The target is a ribosomal subunit interface protein from Actinomycetes, possibly a single domain of it. The site is a largely helical surface with an adjoining loop, rich in arginines.

Target sequence: MDYIQVSLAEAIPEQARDYASARIGSLDRYAPERIDFAWVNLTSDKAVIHAHARFDLKWVEVQAYAEANTVTEVIDLLRERMRRQLVSMHN

The binder is an antibody Fv, whose heavy and light chains start as: VH: QVQLVQSGAEVKKPGASVKVSCKAFGYTFTDSVIHWVRQAPGQGLEWVGWINALFDITNYAQKFQGRVTMTRDTSISTAYMELSRLRSDDTAVYYCAREEIGTDRLDIWGQGTMVTVSS VL: DIQMTQSPSSVSASVGDRVTIACRASESIYKLLNWYQQRPGKAPQLLIYAASNLQSGVPSRFSGSGSGTDFTLTINSLQPEDFATYYCQQSFGEPDTFGGGTKLEIK

Predicted complex (target, then binder):
């Protein structure tokens, strides 16, 4: 993966950057081609954390969304949803 | 039964190359990442790299970059690791191990292939 | 690279004993740690994944705990088949690094 950008809203702890970069970045193992650019955005609304990710592939974008009450939980759920999309692309 | 079966032991001279095979049984080979891990006699485990079985994408440990090539043949559900320019400290048992896509763990291991490099 | 340090390097114990094995990461790996058992002359086998989840078919006398940098594997009531070498492995960052191993020997 050549580049991953993590955008955190002010209320999100800065430590979330490293976790998001590592967990979402590790998905390059399952991509049909090298991922040139990935973007992850975390925001919060009251107690709910919202996460959105996008991978730019040569022919397609892969996007997913998740909500959870903790940073770790929302990033893990986001990763699983992105993973399922990557796996399904070979079918 | 899910299993990985590796090619037999090899004895090589310094400077030669070795190619180890790893054939998958009992599951859909292309739904996995195959990792290669080696173990020198009496030593611990050392990660060599992985190959995505469907998309033929690889990643190698820095130590092996330029000497290792991982390939696969999906028609026979087989992964390969080739190590070139062998030296005596490459003497080890080489394992292949399965990661089911996205699980971050090595749940099935091959039996190992002993590669001995001696002059 | 993330370094994984296991301690002790070896331990002697008797059947029926409780044993704990420690693994420490050089930086936080959250809960992304696996434990493997390797009997002499055999391939490693997965015991525990994501720090505390027991792999299918593994006896309940094995348990794992920890997060961040400090992790433990606990074996309650050792059986003869538990005498082996145990490795931790982090799966948070590449390269996936292993600990140096802990050899569990019969006393």
């Amino acid at each position: 993966m050549d580049y991953i950008q993590v955008s955190l809203a002010e209320a999100i702890p800065e430590q979330a950057r490293d976790y998001a970069s590592a967990r979402i970045g590790s998905l390059d193992r399952y991509a049909p081609e090298r991922i040139d650019f990935a973007w992850v955005n975390l925001t919060s609304d009251k107690a709910v954390i919202h996460a959105h990710a996008r991978f730019d592939l040569k022919w397609v974008e892969v996007q997913a969304y998740a909500e959870a009450n903790t940073v770790t939980e929302v990033i893990d759920l986001l990763r699983e949803r992105m993973r399922r999309q990557l796996v399904s692309m070979h079918n | 039964q899910v299993q990985l079966v590796q090619s037999g032991a090899e004895v090589k001279k310094p400077g030669a190359s070795v190619k180890v095979s790893c054939k998958a049984f009992g599951y859909t080979f292309t739904d996995s990442v195959i990792h290669w891990v080696r173990q020198a006699p009496g030593q611990g485990l050392e990660w060599v790299g992985w190959i995505n079985a469907l998309f033929d994408i690889t990643n190698y440990a820095q130590k092996f970059q330029g000497r290792v090539t991982m390939t696969r043949d999906t028609s026979i559900s087989t992964a390969y690791m080739e190590l070139s320019r062998l030296r005596s400290d490459d003497t080890a048992v080489y394992y292949c191990a399965r990661e089911e896509i996205g699980t971050d763990r090595l749940d099935i291991w091959g039996q190992g292939t002993m590669v001995t490099v001696s002059s | 690279d993330i370094q994984m340090t296991q301690s002790p390097s070896s331990v002697s114990a008797s059947v029926g004993d409780r044993v704990t094995i420690a693994c420490r990461a050089s930086e936080s790996i959250y809960k992304l740690l696996n434990w493997y058992q390797q009997r002499p002359g055999k391939a490693p086998q997965l015991l525990i994944y994501a720090a505390s989840n027991l792999q299918s078919g593994v006896p309940s006398r094995f348990s794992g705990s920890g997060s961040g940098t400090d992790f433990t594997l606990t074996i309650n009531s050792l059986q003869p088949e538990d005498f082996a070498t145990y490795y931790c492995q982090q799966s948070f960052g590449e390269p996936d690094t292993f600990g140096g191993g802990t050899k569990l020997e019969i006393k």

Numbering is sequential along each chain. Binder residues are marked heavy or light, and all others belong to the target. At the start, acidic binder residues face Arg23, Arg29 and Arg79, while hydrophobic ones meet Tyr19, Tyr30, Val87 and His90.

All structures and outcomes here are computed, with nothing measured. Each round ranks a variant against the parent, the best design so far.

## Round 1: heavy 33

Would you expect heavy Val33Leu to destabilise the complex? No, predicted stability stays about the same, and the parent is kept.

In CDR-H1, valine rests against target Tyr30. The longer leucine also reaches Arg29, but heavy Ile101 loses its contacts with Arg83 and Val87, so gain and loss may cancel.

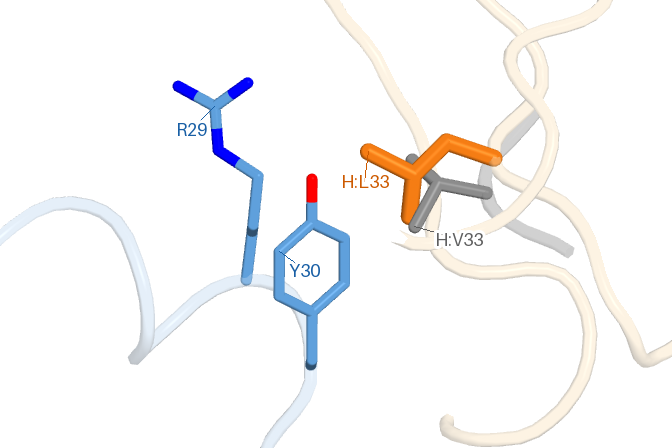
Heavy Val33Leu beside target Arg29 and Tyr30, with the old side chain gray, the new one orange and target residues blue. Each close-up shows one of several predicted models, with close polar atoms joined by dashes; the text counts only contacts that most of the models share.

## Round 2: heavy 102 and 104

True or false: heavy Gly102Val/Asp104Gln would cost some binding? True, predicted binding falls.

In the parent's CDR-H3, the glycine backbone hydrogen-bonds to Arg79, and the aspartate forms salt bridges with Arg23 and Arg79. The variant cannot be placed reliably. Glutamine removes a charge and valine may crowd the loop, so either could be responsible.

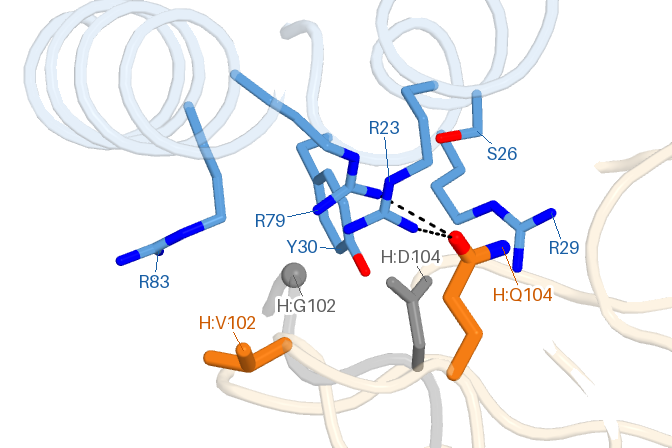
Heavy Gly102Val/Asp104Gln among target Arg23, Arg29, Arg79 and Arg83.

## Round 3: heavy 99 and light 32

Should heavy Glu99Ala/light Leu32Arg keep, gain or lose binding? It is predicted to lose a great deal.

The CDR-H3 glutamate pairs with Arg29 and hydrogen-bonds to target Tyr30, while the CDR-L1 leucine lies against Arg23. Alanine can make neither bond, and arginine would put like charges together. Both plausibly hurt, though no dependable structure emerges.

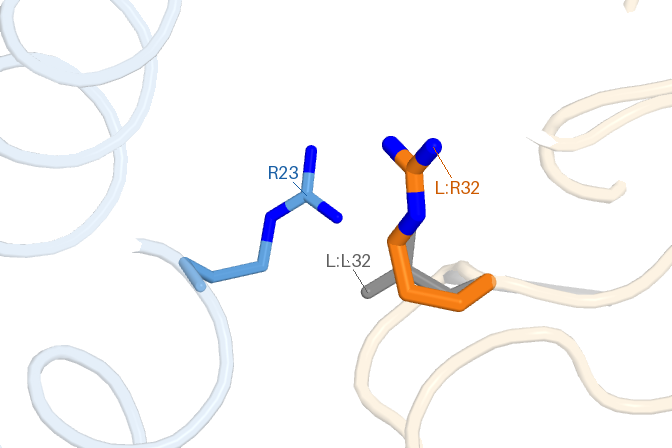
Light Leu32Arg near target Arg23, with the variant laid onto the parent's pose.

## Round 4: light 96

Would you expect light Asp96Trp to destabilise the complex? No, the complex is predicted to be stabilised, and this variant becomes the parent.

This CDR-L3 position trades its salt bridge with Arg29 for packing against it, and a broad aromatic ring suits arginine's flat charged group. Arg29 also gains heavy Asp104 and heavy Val33 as partners, and light Tyr30 reaches Thr72. Together these apparently outweigh both the old bridge and a lost bond from heavy Gly102 to Arg79.

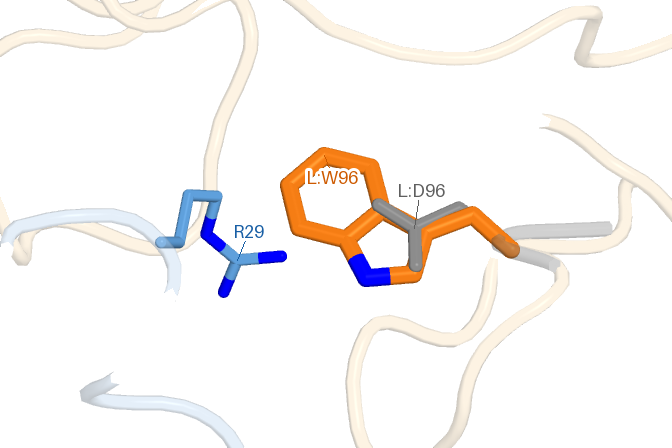
Light Asp96Trp beside target Arg29.

## Round 5: heavy 99

True or false: heavy Glu99Phe would weaken binding? True, and the predicted loss is large.

Phenylalanine can supply neither the salt bridge to Arg29 nor the hydrogen bond to target Tyr30, and the binder's placement becomes uncertain. A ring suits one position beside Arg29, but this one seems to need an acid.

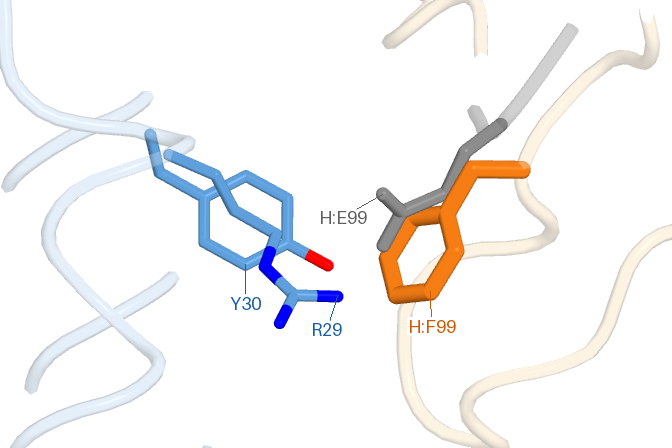
Heavy Glu99Phe beside target Arg29 and Tyr30.

## Round 6: heavy 58 and 99

Is heavy Thr58Gln/Glu99Asp likely to keep, gain or lose binding? The prediction is a loss.

Heavy 58, in CDR-H2, has no lasting target contact with either side chain. The aspartate retains glutamate's partners, but light Tyr30 leaves Thr72 and light Phe92 leaves Arg23. This pair alone cannot show which replacement matters.

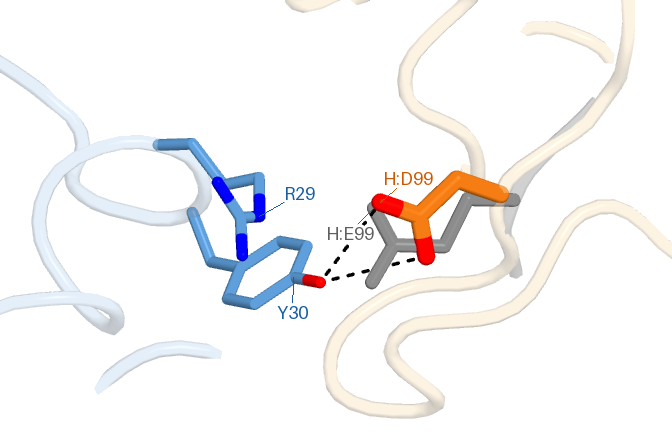
Heavy Glu99Asp beside target Arg29 and Tyr30.

## Round 7: light 94

Would light Glu94Asp destabilise the complex? Yes, computed stability drops.

The CDR-L3 glutamate forms a salt bridge with Arg29, which aspartate, one carbon shorter, apparently cannot reach. Light Phe92 also leaves Arg23, and new contacts elsewhere with Pro32 and Gln15 do not compensate.

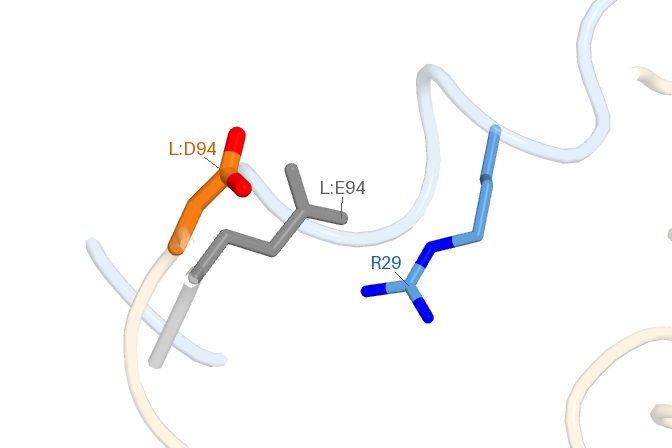
Light Glu94Asp near target Arg29.

## Round 8: heavy 99 again

True or false: heavy Glu99Asp alone would cost some binding? True, binding is predicted to weaken, even without heavy Thr58Gln.

The bonds to target Arg29 and Tyr30 survive, while light Phe92 again loses Arg23. The shorter acid may shift the binder to reach its partners, though the contacts explain little.

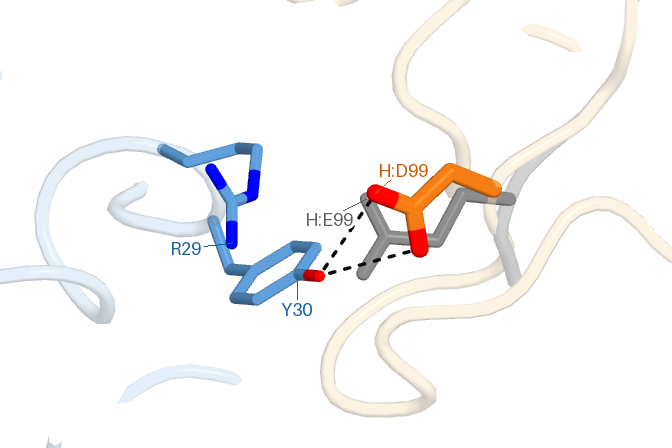
The single replacement heavy Glu99Asp with target Arg29 and Tyr30.

## Round 9: heavy 57 and 101

Should heavy Ile57Lys/Ile101Phe keep, gain or lose binding? A large gain is predicted, and both replacements pass into the parent.

In CDR-H2, isoleucine only grazes the target loop, whereas lysine forms a salt bridge with Asp28 and hydrogen-bonds to its backbone. In CDR-H3, phenylalanine keeps the packing against target Tyr30 and Val87, though not His90. Heavy Phe55 gains contact with target Tyr30, heavy Gly102 regains Arg79, and light Tyr30 loses Thr72. The new charge pair is an appealing explanation, but neither replacement is tested alone here.

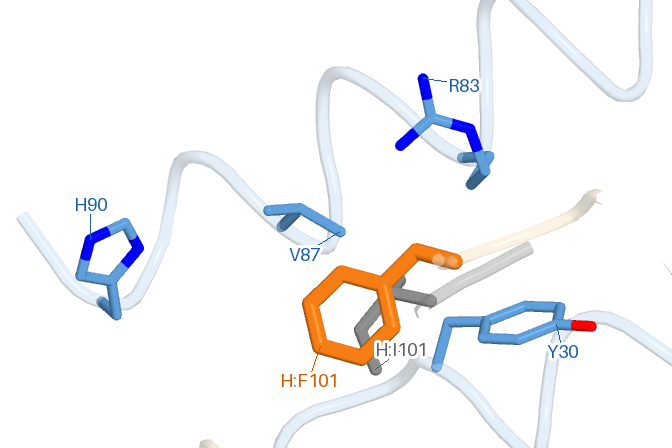
Heavy Ile101Phe among target Tyr30, Arg83, Val87 and His90.

## Round 10: light 30

Would you expect light Tyr30Trp to destabilise the complex? No, modelled stability rises, giving a new parent.

In CDR-L1, tyrosine touches only Tyr19. Tryptophan spans Gln15, Tyr19 and Thr72, so its larger ring probably covers this patch more fully.

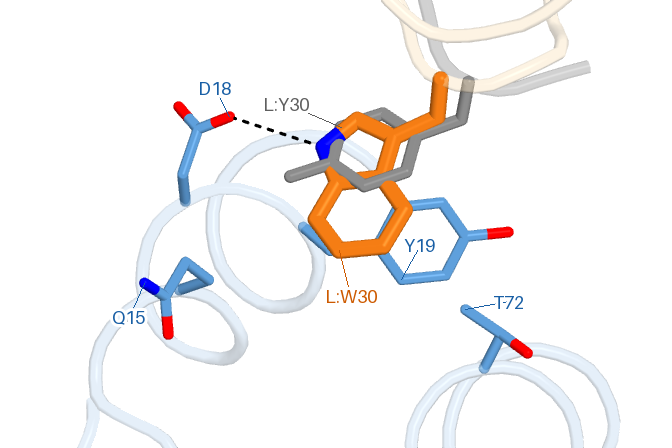
Light Tyr30Trp with target Gln15, Asp18, Tyr19 and Thr72.

## Round 11: heavy 54 and 104

True or false: heavy Leu54Gly/Asp104Trp would cost binding? True, predicted binding falls sharply.

Glycine removes the CDR-H2 side chain that lies against His90. Tryptophan puts neutral bulk where aspartate bridges Arg23, Arg29 and Arg79. Either may do the damage, and the variant has no trustworthy pose to inspect.

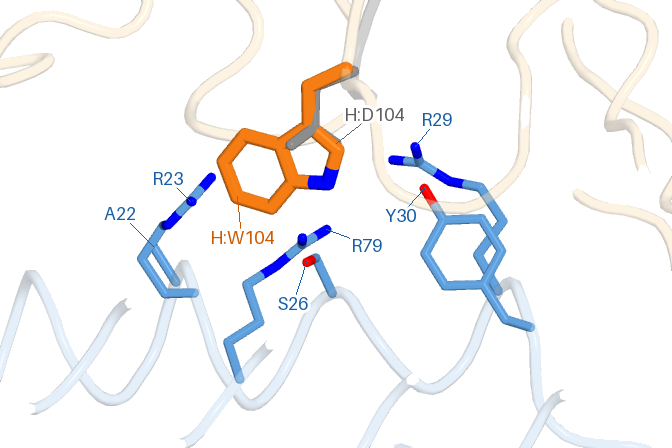
Heavy Asp104Trp among target Arg23, Arg29, Tyr30 and Arg79.

## Round 12: heavy 105

Does heavy Arg105Tyr keep, gain or lose binding? It is expected to keep about the same binding, and the parent stays.

Neither side chain at this CDR-H3 position steadily touches the target, which probably explains the tolerance.

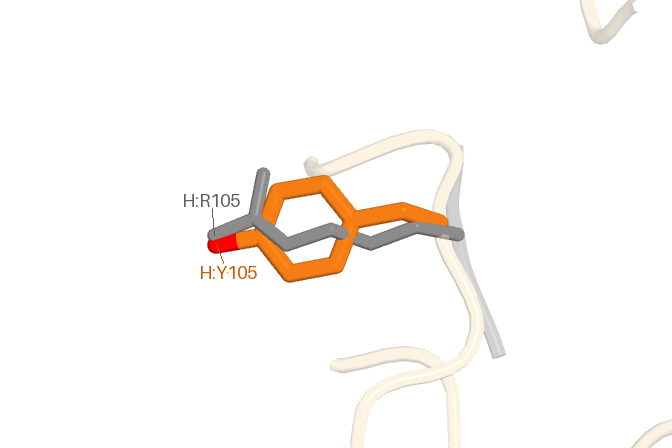
Heavy Arg105Tyr, with no target residue close enough to draw.

## Round 13: heavy 57

Would heavy Lys57Tyr destabilise the complex? Yes, it is predicted to be less stable.

Lysine pairs with Asp28 and hydrogen-bonds to the backbones of Asp28 and Glu33. Tyrosine instead leans on Glu33 and Arg34, bonding to the latter's backbone, while heavy Phe55 adds Leu86. This suggests that positive charge is worth more here than extra packing.

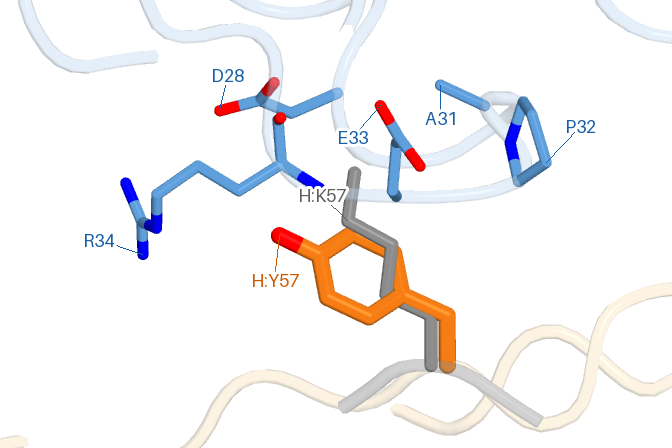
Heavy Lys57Tyr near target Asp28, Pro32, Glu33 and Arg34.

## Round 14: heavy 104 and light 28

True or false: heavy Asp104Glu/light Ser28Thr would weaken binding? True, by prediction.

Glutamate keeps the same arginine partners, but heavy Phe55 loses Val87 and heavy Gly102 loses a backbone bond to target Tyr30. In CDR-L1, threonine gives up serine's faint contact with Asp18. The longer acid may displace its loop, though the two effects are not separated.

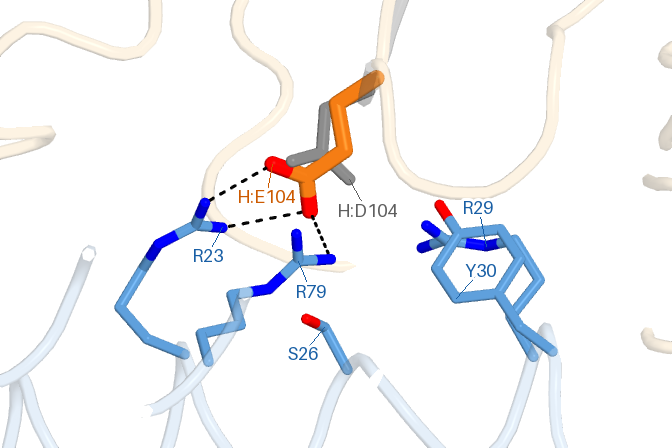
Heavy Asp104Glu among target Arg23, Arg29, Tyr30 and Arg79.

## Round 15: heavy 99 and light 92

Should heavy Glu99Phe/light Phe92Gln keep, gain or lose binding? A large loss is predicted.

The CDR-L3 phenylalanine covers Asp18, Tyr19 and Ala22 in the parent, and the variant finds no reliable placement. Polar glutamine may pack less well, but heavy Glu99Phe, which removes the acid facing Arg29, is already very costly alone.

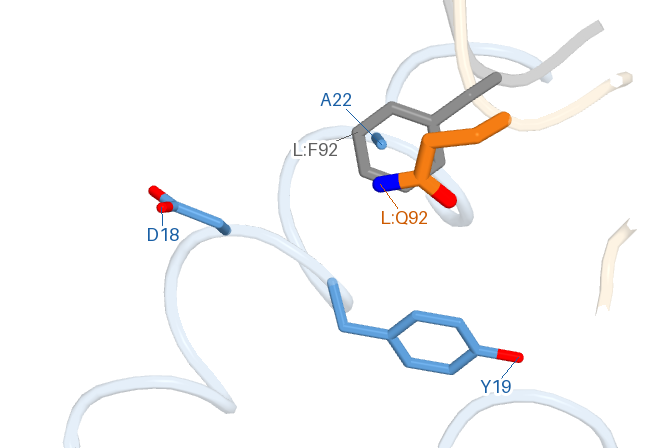
Light Phe92Gln near target Asp18, Tyr19 and Ala22.

## Round 16: heavy 99 and 102

Would you expect heavy Glu99Asp/Gly102Lys to destabilise the complex? Yes, predicted stability falls greatly.

Aspartate holds Arg29 but loses target Tyr30. The backbone at heavy 102 bonds to Arg23 instead of target Tyr30 and Arg79, and heavy Phe55 and Phe101 both leave Val87. The aspartate alone costs less in an earlier parent, so lysine probably adds harm by rearranging CDR-H3.

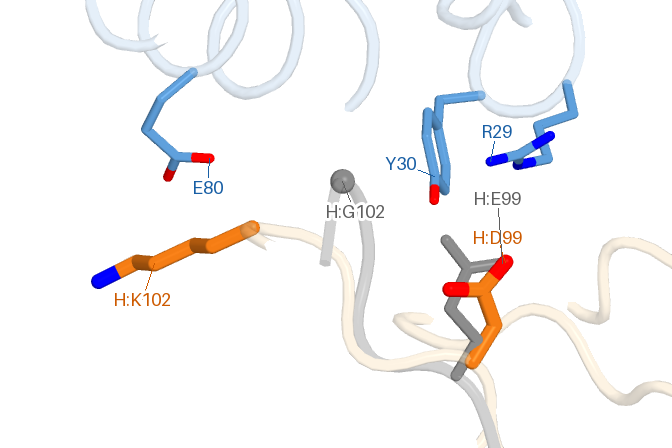
Heavy Glu99Asp/Gly102Lys with target Arg29, Tyr30 and Glu80, the parent laid onto the variant's pose.

## What this target wants

The best design comes from round 10 and ranks far above the start. It carries heavy Ile57Lys/Ile101Phe and light Tyr30Trp/Asp96Trp.

Its sequence: VH: QVQLVQSGAEVKKPGASVKVSCKAFGYTFTDSVIHWVRQAPGQGLEWVGWINALFDKTNYAQKFQGRVTMTRDTSISTAYMELSRLRSDDTAVYYCAREEFGTDRLDIWGQGTMVTVSS VL: DIQMTQSPSSVSASVGDRVTIACRASESIWKLLNWYQQRPGKAPQLLIYAASNLQSGVPSRFSGSGSGTDFTLTINSLQPEDFATYYCQQSFGEPWTFGGGTKLEIK

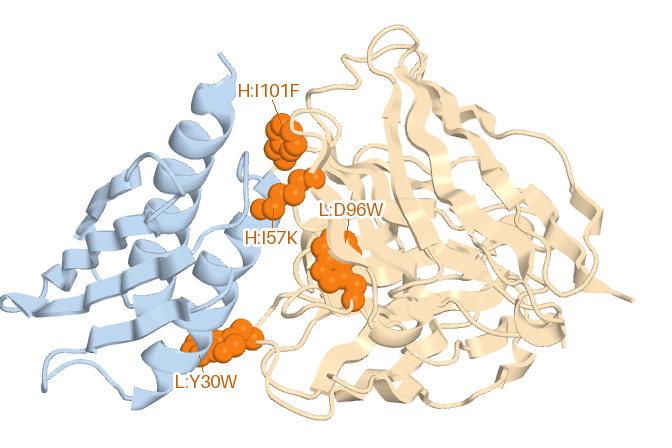
The whole final complex, target pale blue and binder pale orange, with side chains that differ from the start as orange spheres.

The predictions favor acids of particular lengths facing the target's arginines: glutamate at heavy 99 and light 94 for Arg29, and probably aspartate at heavy 104 between Arg23, Arg29 and Arg79. With those present, light 96 does better as a tryptophan against Arg29 than as another acid. Near Asp28, they favor lysine at heavy 57.

Around these charges, the preferred design uses large hydrophobic side chains. Light Trp30 and Phe92 cover the Tyr19 patch, while heavy Leu54, Phe55 and Phe101 cover target Tyr30, Val87 and His90.

The predictions argue against shortening either glutamate, putting a ring at heavy 99, or trading the heavy 57 lysine for tyrosine. Heavy Gly102 and Asp104 also look best left alone, although that evidence comes only from paired replacements.